# Mutating a nanobody against carbon monoxide dehydrogenase

A tryptophan on a helix is the landmark of this site on carbon monoxide dehydrogenase from Alphaproteobacteria. Near it lie an arginine, several acidic residues and a strand that runs into a hydrophobic loop. The binder was a nanobody, and its structures and every effect on binding described here were computed, not measured.

Target sequence, possibly a single domain: MQIEQSFTVNAPRSRVWTLIRDPEQMITCVPGCESIEETGPDTYKAAVVVSVGPIKARFSMTIKVIEETIMEYVRTESKGEEGSRASVVQAISDMRLTDTPEGGTEIHYSSTVEISGRLGRYGSGMMKKIATKLAAKFEDSFRAMAEKQEEVC

Starting nanobody: QVQLVESGGGLVQAGDSLRLSCAASGLTGSPLYMGWFRQAPGREREFVASIMRNGNPSYGTDSVKGRFAISRDNAKNTMYLQMNSLKPEDTAVYYCAALGRDSSGRLDLYWGQGTQVTVSS

Folding the sequences together gives this model.
């Protein structure tokens, strides 16, 4: 299934880029994310808990950054496996940043997602609705973080 | 205090080679990214090349592909730009940039002061 979204934040591209690339910041914005750790150069392992209908699914995710251009573009390859439930999620995702005329950033996100096993049986329509809702929660959290003015102690 | 220091610029003739270096200090660990930008007089700053921590390079324009090669030494937090077959059009101030963490762990994008590369015909 294909997910494509675009949103804006009132922050310059340099700030948006530093936040996207920081696992410590991204853990606070990704819905259901319990941990992110770097396991190698540009390679991460994450634990993510997602609700699907009445069933709670726990994924072990591996994320690799496979292509990046500073402040413009990042491509990732992700694989997730549900713990005791033979479900597999695979995604190739692209994120592209452009300036807005107001000095902010427009973020374009595109992802090709394949789901197999138990969760794949719910069909792509339901899975796409769930993924769209999770993406919207991410966007709200990320915007709030990126537009936040740091307090000076 | 994070500092990026470029070196290796200078005056050369068309067809010559030059190797730029950028040493990063004051960072905690290796930078996630390092890259080169350049700015010629009367032009906007343009992306030249970047390199991920895993060694994967990215290049800005077709005119630099095949002539320029970026590399990095993570142990030294140093990035290199090998510039071959230089042309007068490559004349610019070359700036390095790095995405890295300071001593407090804050991730940020840092810039060097620039090094002049002048290519005469």
């Amino acid at each position: 299934m294909q997910i494509e979204q675009s949103f804006t934040v009132n922050a310059p591209r340099s700030r948006v880029w530093t936040l996207i690339r920081d696992p410590e910041q991204m853990i606070t914005c990704v819905p259901g994310c319990e941990s992110i750790e770097e396991t190698g150069p540009d390679t991460y392992k994450a634990a993510v808990v997602v609700s699907v209908g009445p069933i709670k699914a726990r994924f072990s995710m591996t994320i690799k950054v496979i292509e990046e251009t500073i402040m413009e573009y990042v491509r990732t390859e992700s694989k997730g496996e549900e713990g005791s439930r033979a479900s597999v999620v695979q995604a190739i995702s692209d994120m592209r940043l452009t300036d807005t005329p107001e000095g902010g950033t427009e973020i374009h996100y595109s992802s090709t997602v394949e789901i197999s096993g138990r969760l794949g049986r719910y069909g792509s329509g339901m899975m796409k609705k769930i993924a769209t809702k999770l993406a919207a929660k991410f966007e709200d959290s990320f915007r709030a973080m990126a537009e936040k003015q740091e307090e000076v102690c | 205090q994070v500092q990026l220091v470029e070196s290796g610029g200078g005056l050369v003739q068309a067809g010559d080679s030059l190797r730029l270096s950028c040493a990063a200090s004051g960072l905690t660990g290796s930078p996630l990214y390092m890259g080169w930008f350049r700015q010629a007089p009367g032009r906007e700053r343009e992306f030249v090349a970047s390199i991920m921590r895993n060694g994967n390079p990215s290049y800005g324009t077709d005119s630099v592909k095949g002539r320029f090669a970026i590399s990095r030494d993570n142990a030294k937090n140093t990035m290199y730009l090998q510039m071959n077959s230089l042309k007068p059009e490559d004349t610019a101030v070359y700036y390095c940039a790095a995405l890295g963490r300071d001593s407090s762990g804050r991730l940020d994008l840092y810039w060097g002061q620039g090094t002049q590369v002048t290519v005469s015909s």

Residues are numbered sequentially along each chain, not by an antibody scheme. Each trial mutated the parent sequence, meaning the best design so far, and was compared with it.

## Trial 1: L107E

L107E was predicted to diminish binding greatly. The binder's Leu107, in CDR3, had rested against target Arg21 and Asp22, whereas the variant could not be placed with confidence. Glutamate might pair with the arginine, but it probably sacrificed nonpolar contact and brought negative charge too near the aspartate.

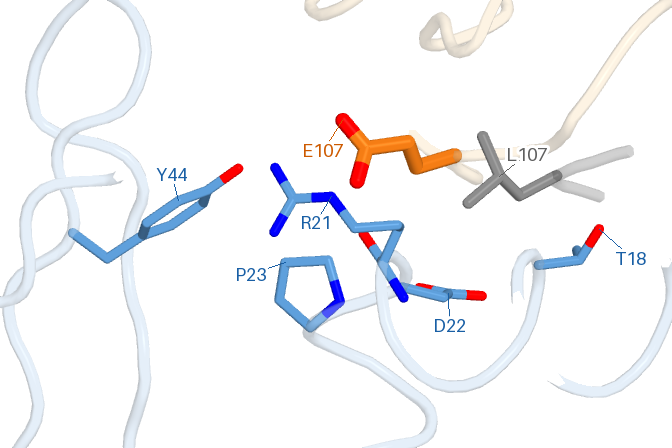
L107E near target Arg21 and Asp22, with the old side chain gray, the new one orange and target residues blue. In every panel, a dashed line is a polar contact in that particular model; the text follows the consensus of the predictions, so the two can differ.

## Trial 2: S30G + L32Y + L109I

With S30G + L32Y + L109I, the modelled interaction got stronger, and this became the parent sequence. In CDR1, position 30 made no steady contact either way, while Tyr32 only grazed target Arg21, Glu38 and Asp42, where leucine had packed against Arg21. In CDR3, Leu109 had touched only target Met71, but isoleucine also reached Ser14, Trp17, Thr18 and Ile70. That broader fit is a plausible cause, although no mutation was tested alone.

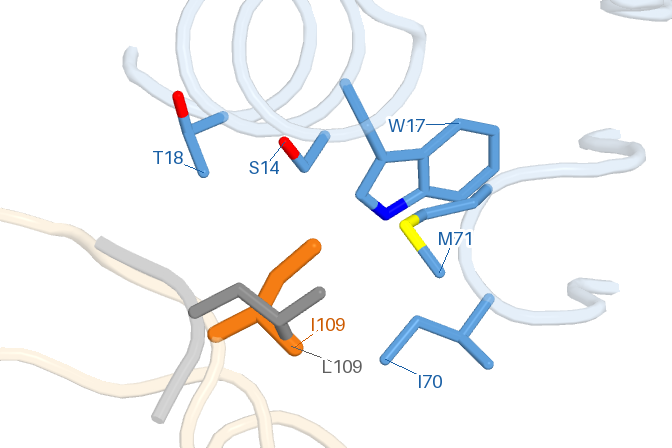
L109I among target Ser14, Trp17, Thr18, Ile70 and Met71.

## Trial 3: R53N

R53N gave a predicted gain and was carried forward. The binder's Arg53, in CDR2, had formed a salt bridge with target Glu38 in the starting design, but in the parent sequence it made a backbone hydrogen bond to Asp42. Asparagine instead lay against target Pro41, so a long, charged side chain was apparently unnecessary here.

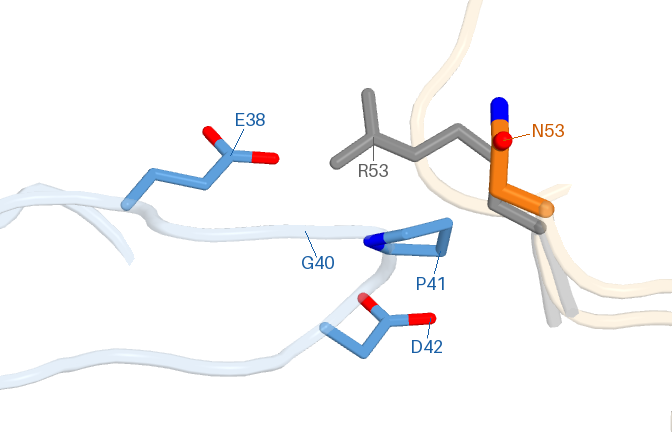
R53N beside target Glu38, Pro41 and Asp42.

## Trial 4: I109D

A large predicted loss followed I109D. The binder's Ile109 had nestled among target Trp17, Thr18, Ile70 and Met71, and with aspartate no reliable binding arrangement emerged. Burying a carboxylate in such a nonpolar patch would strip away its water with little in return.

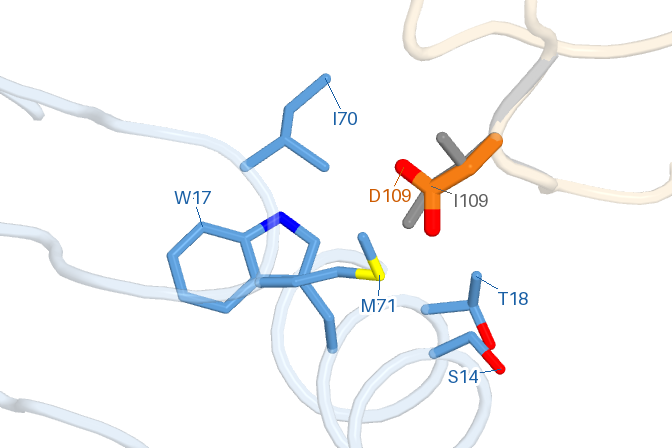
I109D, laid onto the earlier design's pose, near target Trp17, Ile70 and Met71.

## Trial 5: Y32H + Y33S + L107D

Y32H + Y33S + L107D made the modelled interaction much weaker, leaving the binder's position uncertain. In the parent sequence, Tyr32 hydrogen-bonded to target Glu38, Tyr33 covered Glu68, Thr69 and Ile70, and Leu107 met Arg21 and Asp22. The acid at 107 recalled L107E, but either CDR1 mutation could also have contributed.

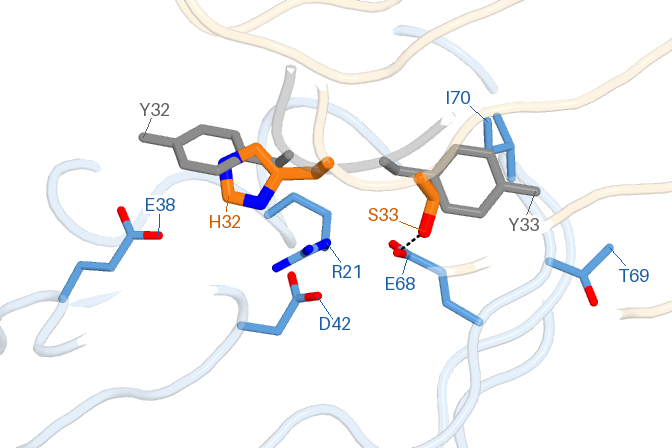
Y33S and Y32H near target Glu38, Glu68, Thr69 and Ile70.

## Trial 6: Y33F

Y33F left predicted binding about the same and was not kept. Phenylalanine still lay against target Glu68 and Ile70, although the contact with Thr69 disappeared. The tyrosine hydroxyl therefore seemed to add little.

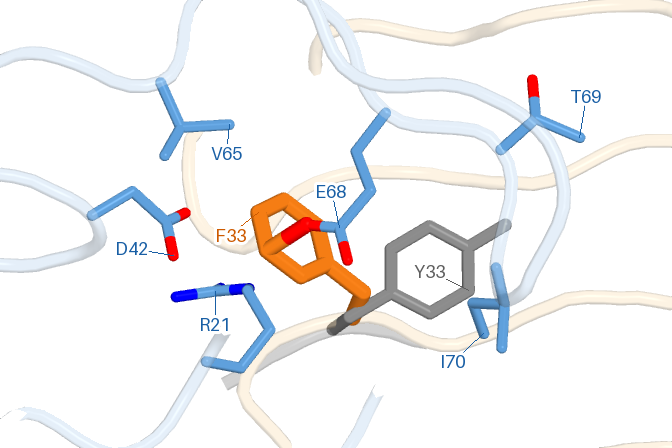
Y33F beside target Glu68, Thr69 and Ile70.

## Trial 7: L107Y

L107Y brought a large predicted loss. Leucine's packing against target Arg21 and Asp22 gave way to a complex that could not be modelled confidently. Tyrosine is uncharged, so repulsion could not explain every loss at this position, and size or shape probably mattered too.

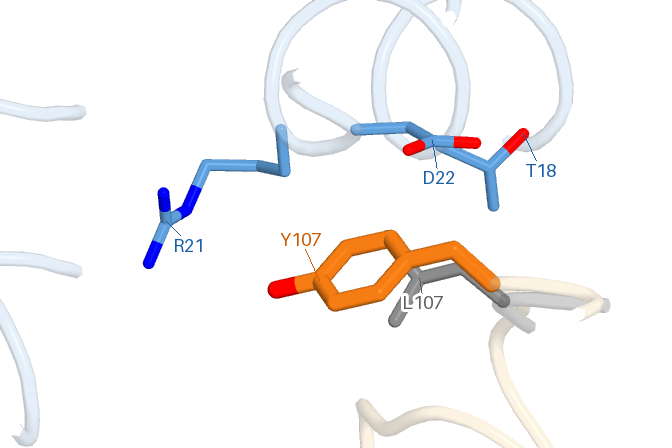
L107Y near target Thr18, Arg21 and Asp22.

## Trial 8: Y33I

Y33I was predicted to boost binding greatly and entered the parent sequence. Isoleucine preserved the contacts with target Glu68, Thr69 and Ile70 and added Trp17. Elsewhere, the binder's Phe47 and Ser50 gained packing against target Ile70, and Ser50 hydrogen-bonded to its backbone, while the binder's Ile109 lost touch with Thr18. Replacing the ring with a compact, branched side chain probably let the surfaces settle closer together.

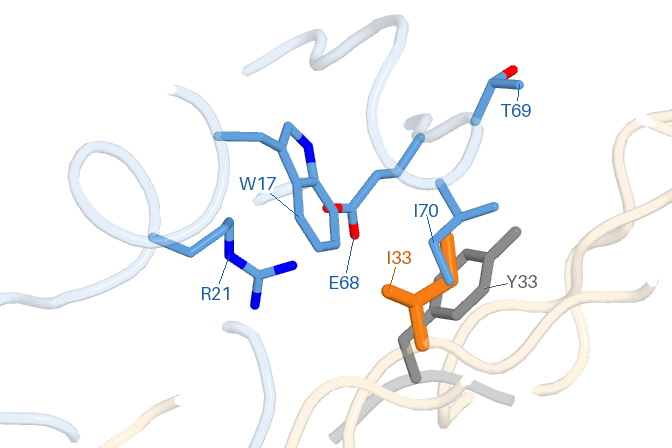
Y33I among target Trp17, Glu68, Thr69 and Ile70.

## Trial 9: N53F + N56Y + S58H

The modelled interaction got weaker with N53F + N56Y + S58H, all in CDR2. Phe53 stayed against target Pro41, but Tyr56 traded asparagine's hydrogen bond to the Ile66 backbone for packing against Glu67. His58 touched target Thr69 without serine's hydrogen bond, and the binder's Ser50 lost its bond to the Ile70 backbone. The rings seemed a poor exchange for those polar links.

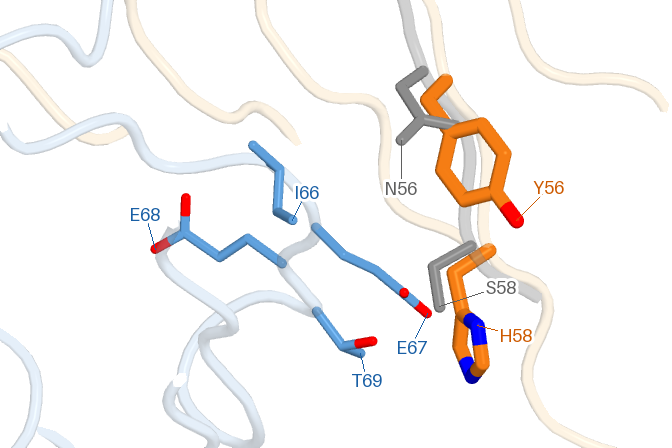
S58H and N56Y along target Ile66, Glu67, Glu68 and Thr69.

## Trial 10: R101Y

R101Y produced no clear predicted change, so arginine stayed. The binder's Arg101, in CDR3, had formed salt bridges with target Asp22 and Glu38, while tyrosine merely brushed those residues and Pro23. Salt bridges can contribute little when water competes for the charges, which may have applied here.

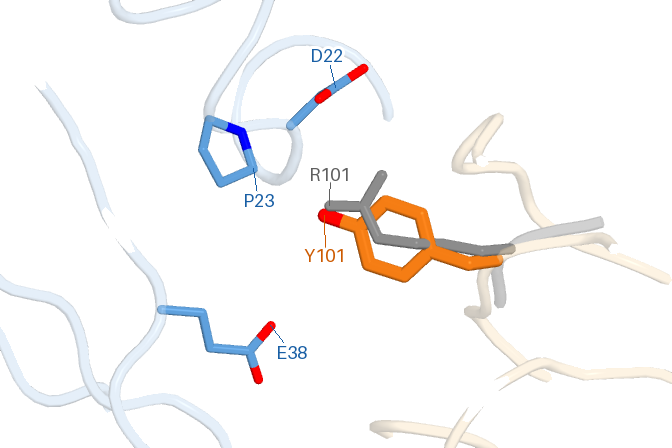
R101Y near target Asp22, Pro23 and Glu38.

## Trial 11: N53H

With N53H, the modelled interaction held roughly steady, and the parent sequence was retained. Histidine leaned on target Pro41 as asparagine had, suggesting that this contact tolerated different shapes.

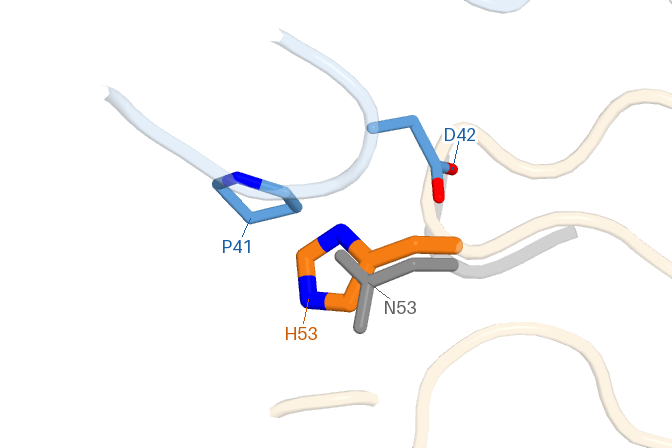
N53H beside target Pro41 and Asp42.

## Trial 12: A98R

A98R was predicted to diminish binding. Both alanine and arginine at this CDR3 position made only marginal contact with target Ile70, but the binder's Asn56 lost its hydrogen bond to the Ile66 backbone. The local contacts did not explain the result, and the effect may have been indirect.

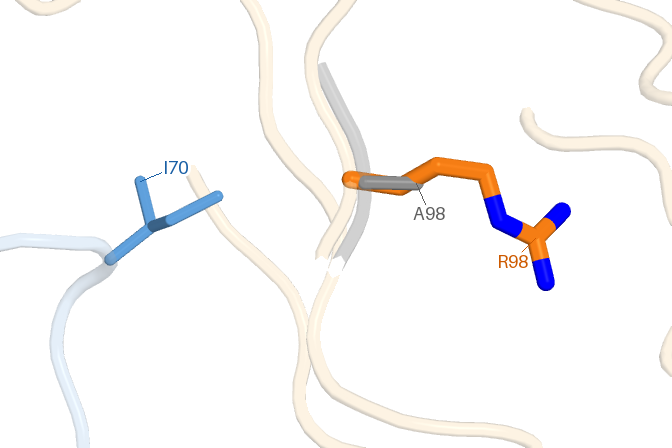
A98R near target Ile70.

## Trial 13: S50Y

S50Y made the modelled interaction far weaker. Tyrosine packed against target Thr69 and Ile70 but lacked serine's hydrogen bond to the Ile70 backbone. The binder's Ile33 and framework Phe47 both lost target Thr69, and framework Phe37 lost Met71. The ring probably wedged apart surfaces that serine had allowed to meet.

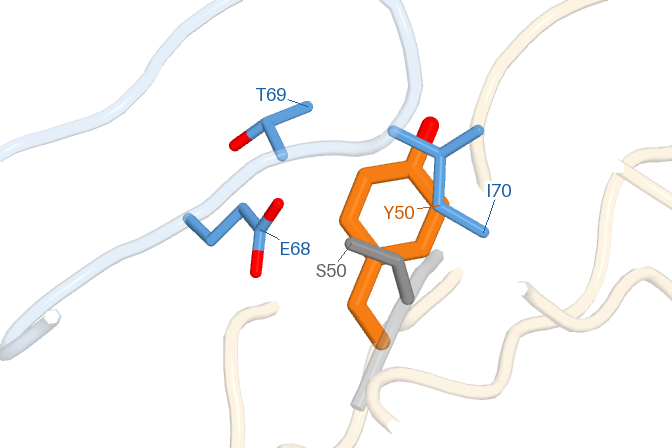
S50Y beside target Glu68, Thr69 and Ile70.

## Trial 14: I33L + S50G + L107I

A predicted loss accompanied I33L + S50G + L107I. Leu33 kept target Glu68 and Ile70 but missed Trp17 and Thr69, and Gly50 gave up serine's hold on Ile70. Ile107 preserved the contacts with target Arg21 and Asp22. The binder's Ile109 regained Thr18, while its Phe47 and Ser58 lost packing against Ile70 and Thr69, respectively. Positions 33 and 50 were the likelier causes, though neither was isolated.

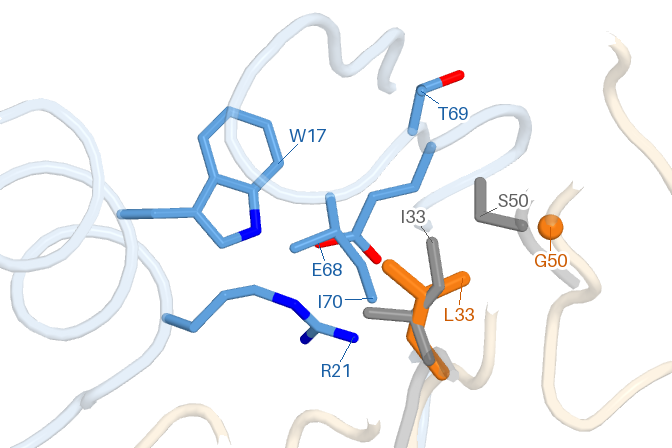
I33L and S50G near target Trp17, Glu68, Thr69 and Ile70.

## Trial 15: I33V + S50V + A97G

I33V + S50V + A97G was predicted to diminish binding sharply. The shorter Val33 no longer reached target Trp17 or Thr69, and Val50, lacking a hydroxyl, touched Thr69 instead of bonding to the Ile70 backbone. Position 97, in CDR3, skimmed target Ile70 either way. The binder's Ile109 regained Thr18, but its Phe37 lost Met71, Phe47 lost Ile70, and Ser58 lost its bond to Thr69, suggesting a generally looser fit.

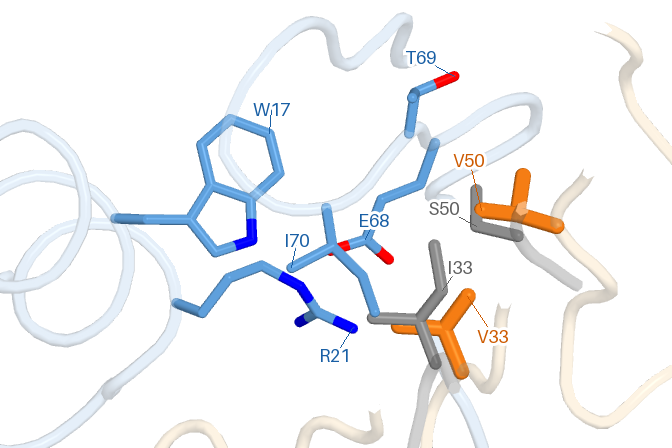
I33V and S50V near target Trp17, Glu68, Thr69 and Ile70.

## Trial 16: P31I + Y32K + I33D

P31I + Y32K + I33D, all in CDR1, gave a large predicted loss. Position 31 had no steady contact before or after. Lys32 replaced tyrosine's hydrogen bond to target Glu38 with a salt bridge and hydrogen-bonded to Tyr44 and the Pro41 backbone, but sat near the positive Arg21. Asp33 paired with target Arg21, yet approached the negative Glu68 and lost Trp17 and Thr69. The binder's Ser50 and Asn56 also lost their bonds to the target backbone. Repulsion and lost contacts apparently outweighed the new charge pairs.

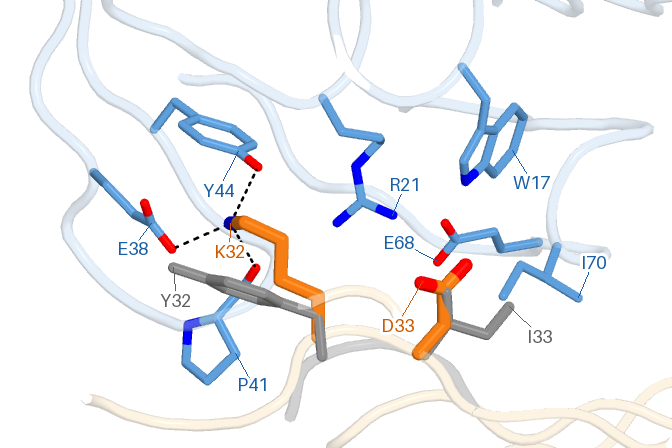
I33D and Y32K among target Trp17, Arg21, Glu38 and Glu68.

## Trial 17: Y32F + L99H + I109V

The modelled interaction became much weaker with Y32F + L99H + I109V. Phe32 could not form tyrosine's hydrogen bond to target Glu38 and only grazed it and Pro41. In CDR3, His99 kept target Arg21 and Val109 kept Met71, but both lost Trp17. The binder's Leu107 also slipped off Arg21. Uncovering the tryptophan was plausibly costly, though the mutations' effects could not be separated.

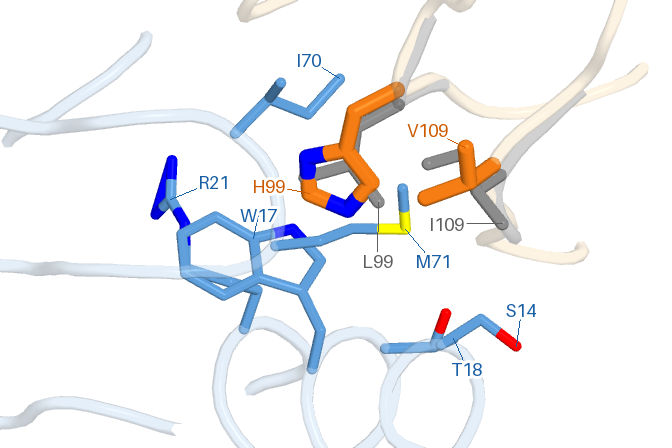
I109V and L99H near target Trp17, Arg21 and Met71.

## What this target wants from a binder

The best design came from trial 8 and carried S30G + L32Y + Y33I + R53N + L109I. Its interface was modelled with confidence, and it showed a large predicted gain over the start.

Final nanobody: QVQLVESGGGLVQAGDSLRLSCAASGLTGGPYIMGWFRQAPGREREFVASIMNNGNPSYGTDSVKGRFAISRDNAKNTMYLQMNSLKPEDTAVYYCAALGRDSSGRLDIYWGQGTQVTVSS

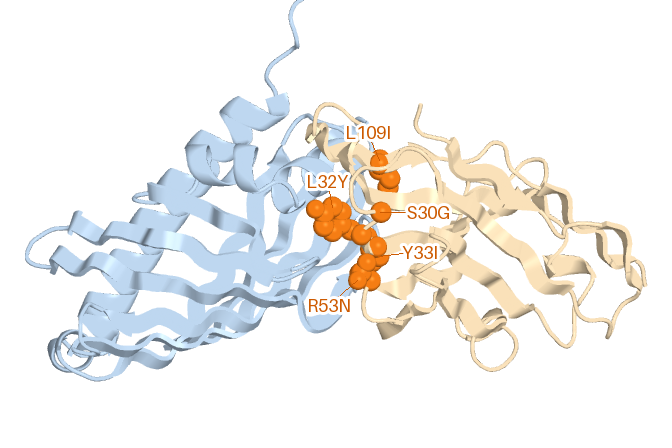
The whole final complex, with the target pale blue, the binder pale orange and side chains that differ from the start as orange spheres.

The predictions favored close hydrophobic coverage of target Trp17, Ile70 and Met71. The binder's Ile33, Leu99 and Ile109 met the tryptophan, while framework Phe37, Phe47 and Trp111 covered the Ile70 and Met71 loop. Isoleucine at 33 had the clearest support from a single mutation. Leucine suited binder position 107, against target Arg21 and Asp22.

Along the target strand and loop, the models favored small polar side chains at binder positions 50, 56 and 58, hydrogen-bonding to the Ile70 backbone, the Ile66 backbone and Thr69, respectively. The binder's Tyr32 supplied a bond to target Glu38, although the evidence for 32, 56, 58 and 99 came only from combined mutations. Binder position 53 accepted asparagine or histidine, and 101 accepted arginine or tyrosine.

The predictions argued against acids at binder positions 107 and 109, and probably 33, as well as tyrosine at 50 or 107 and arginine at 98. Despite the site's many charges, they favored a snug fit and preserved hydrogen bonds over additional salt bridges.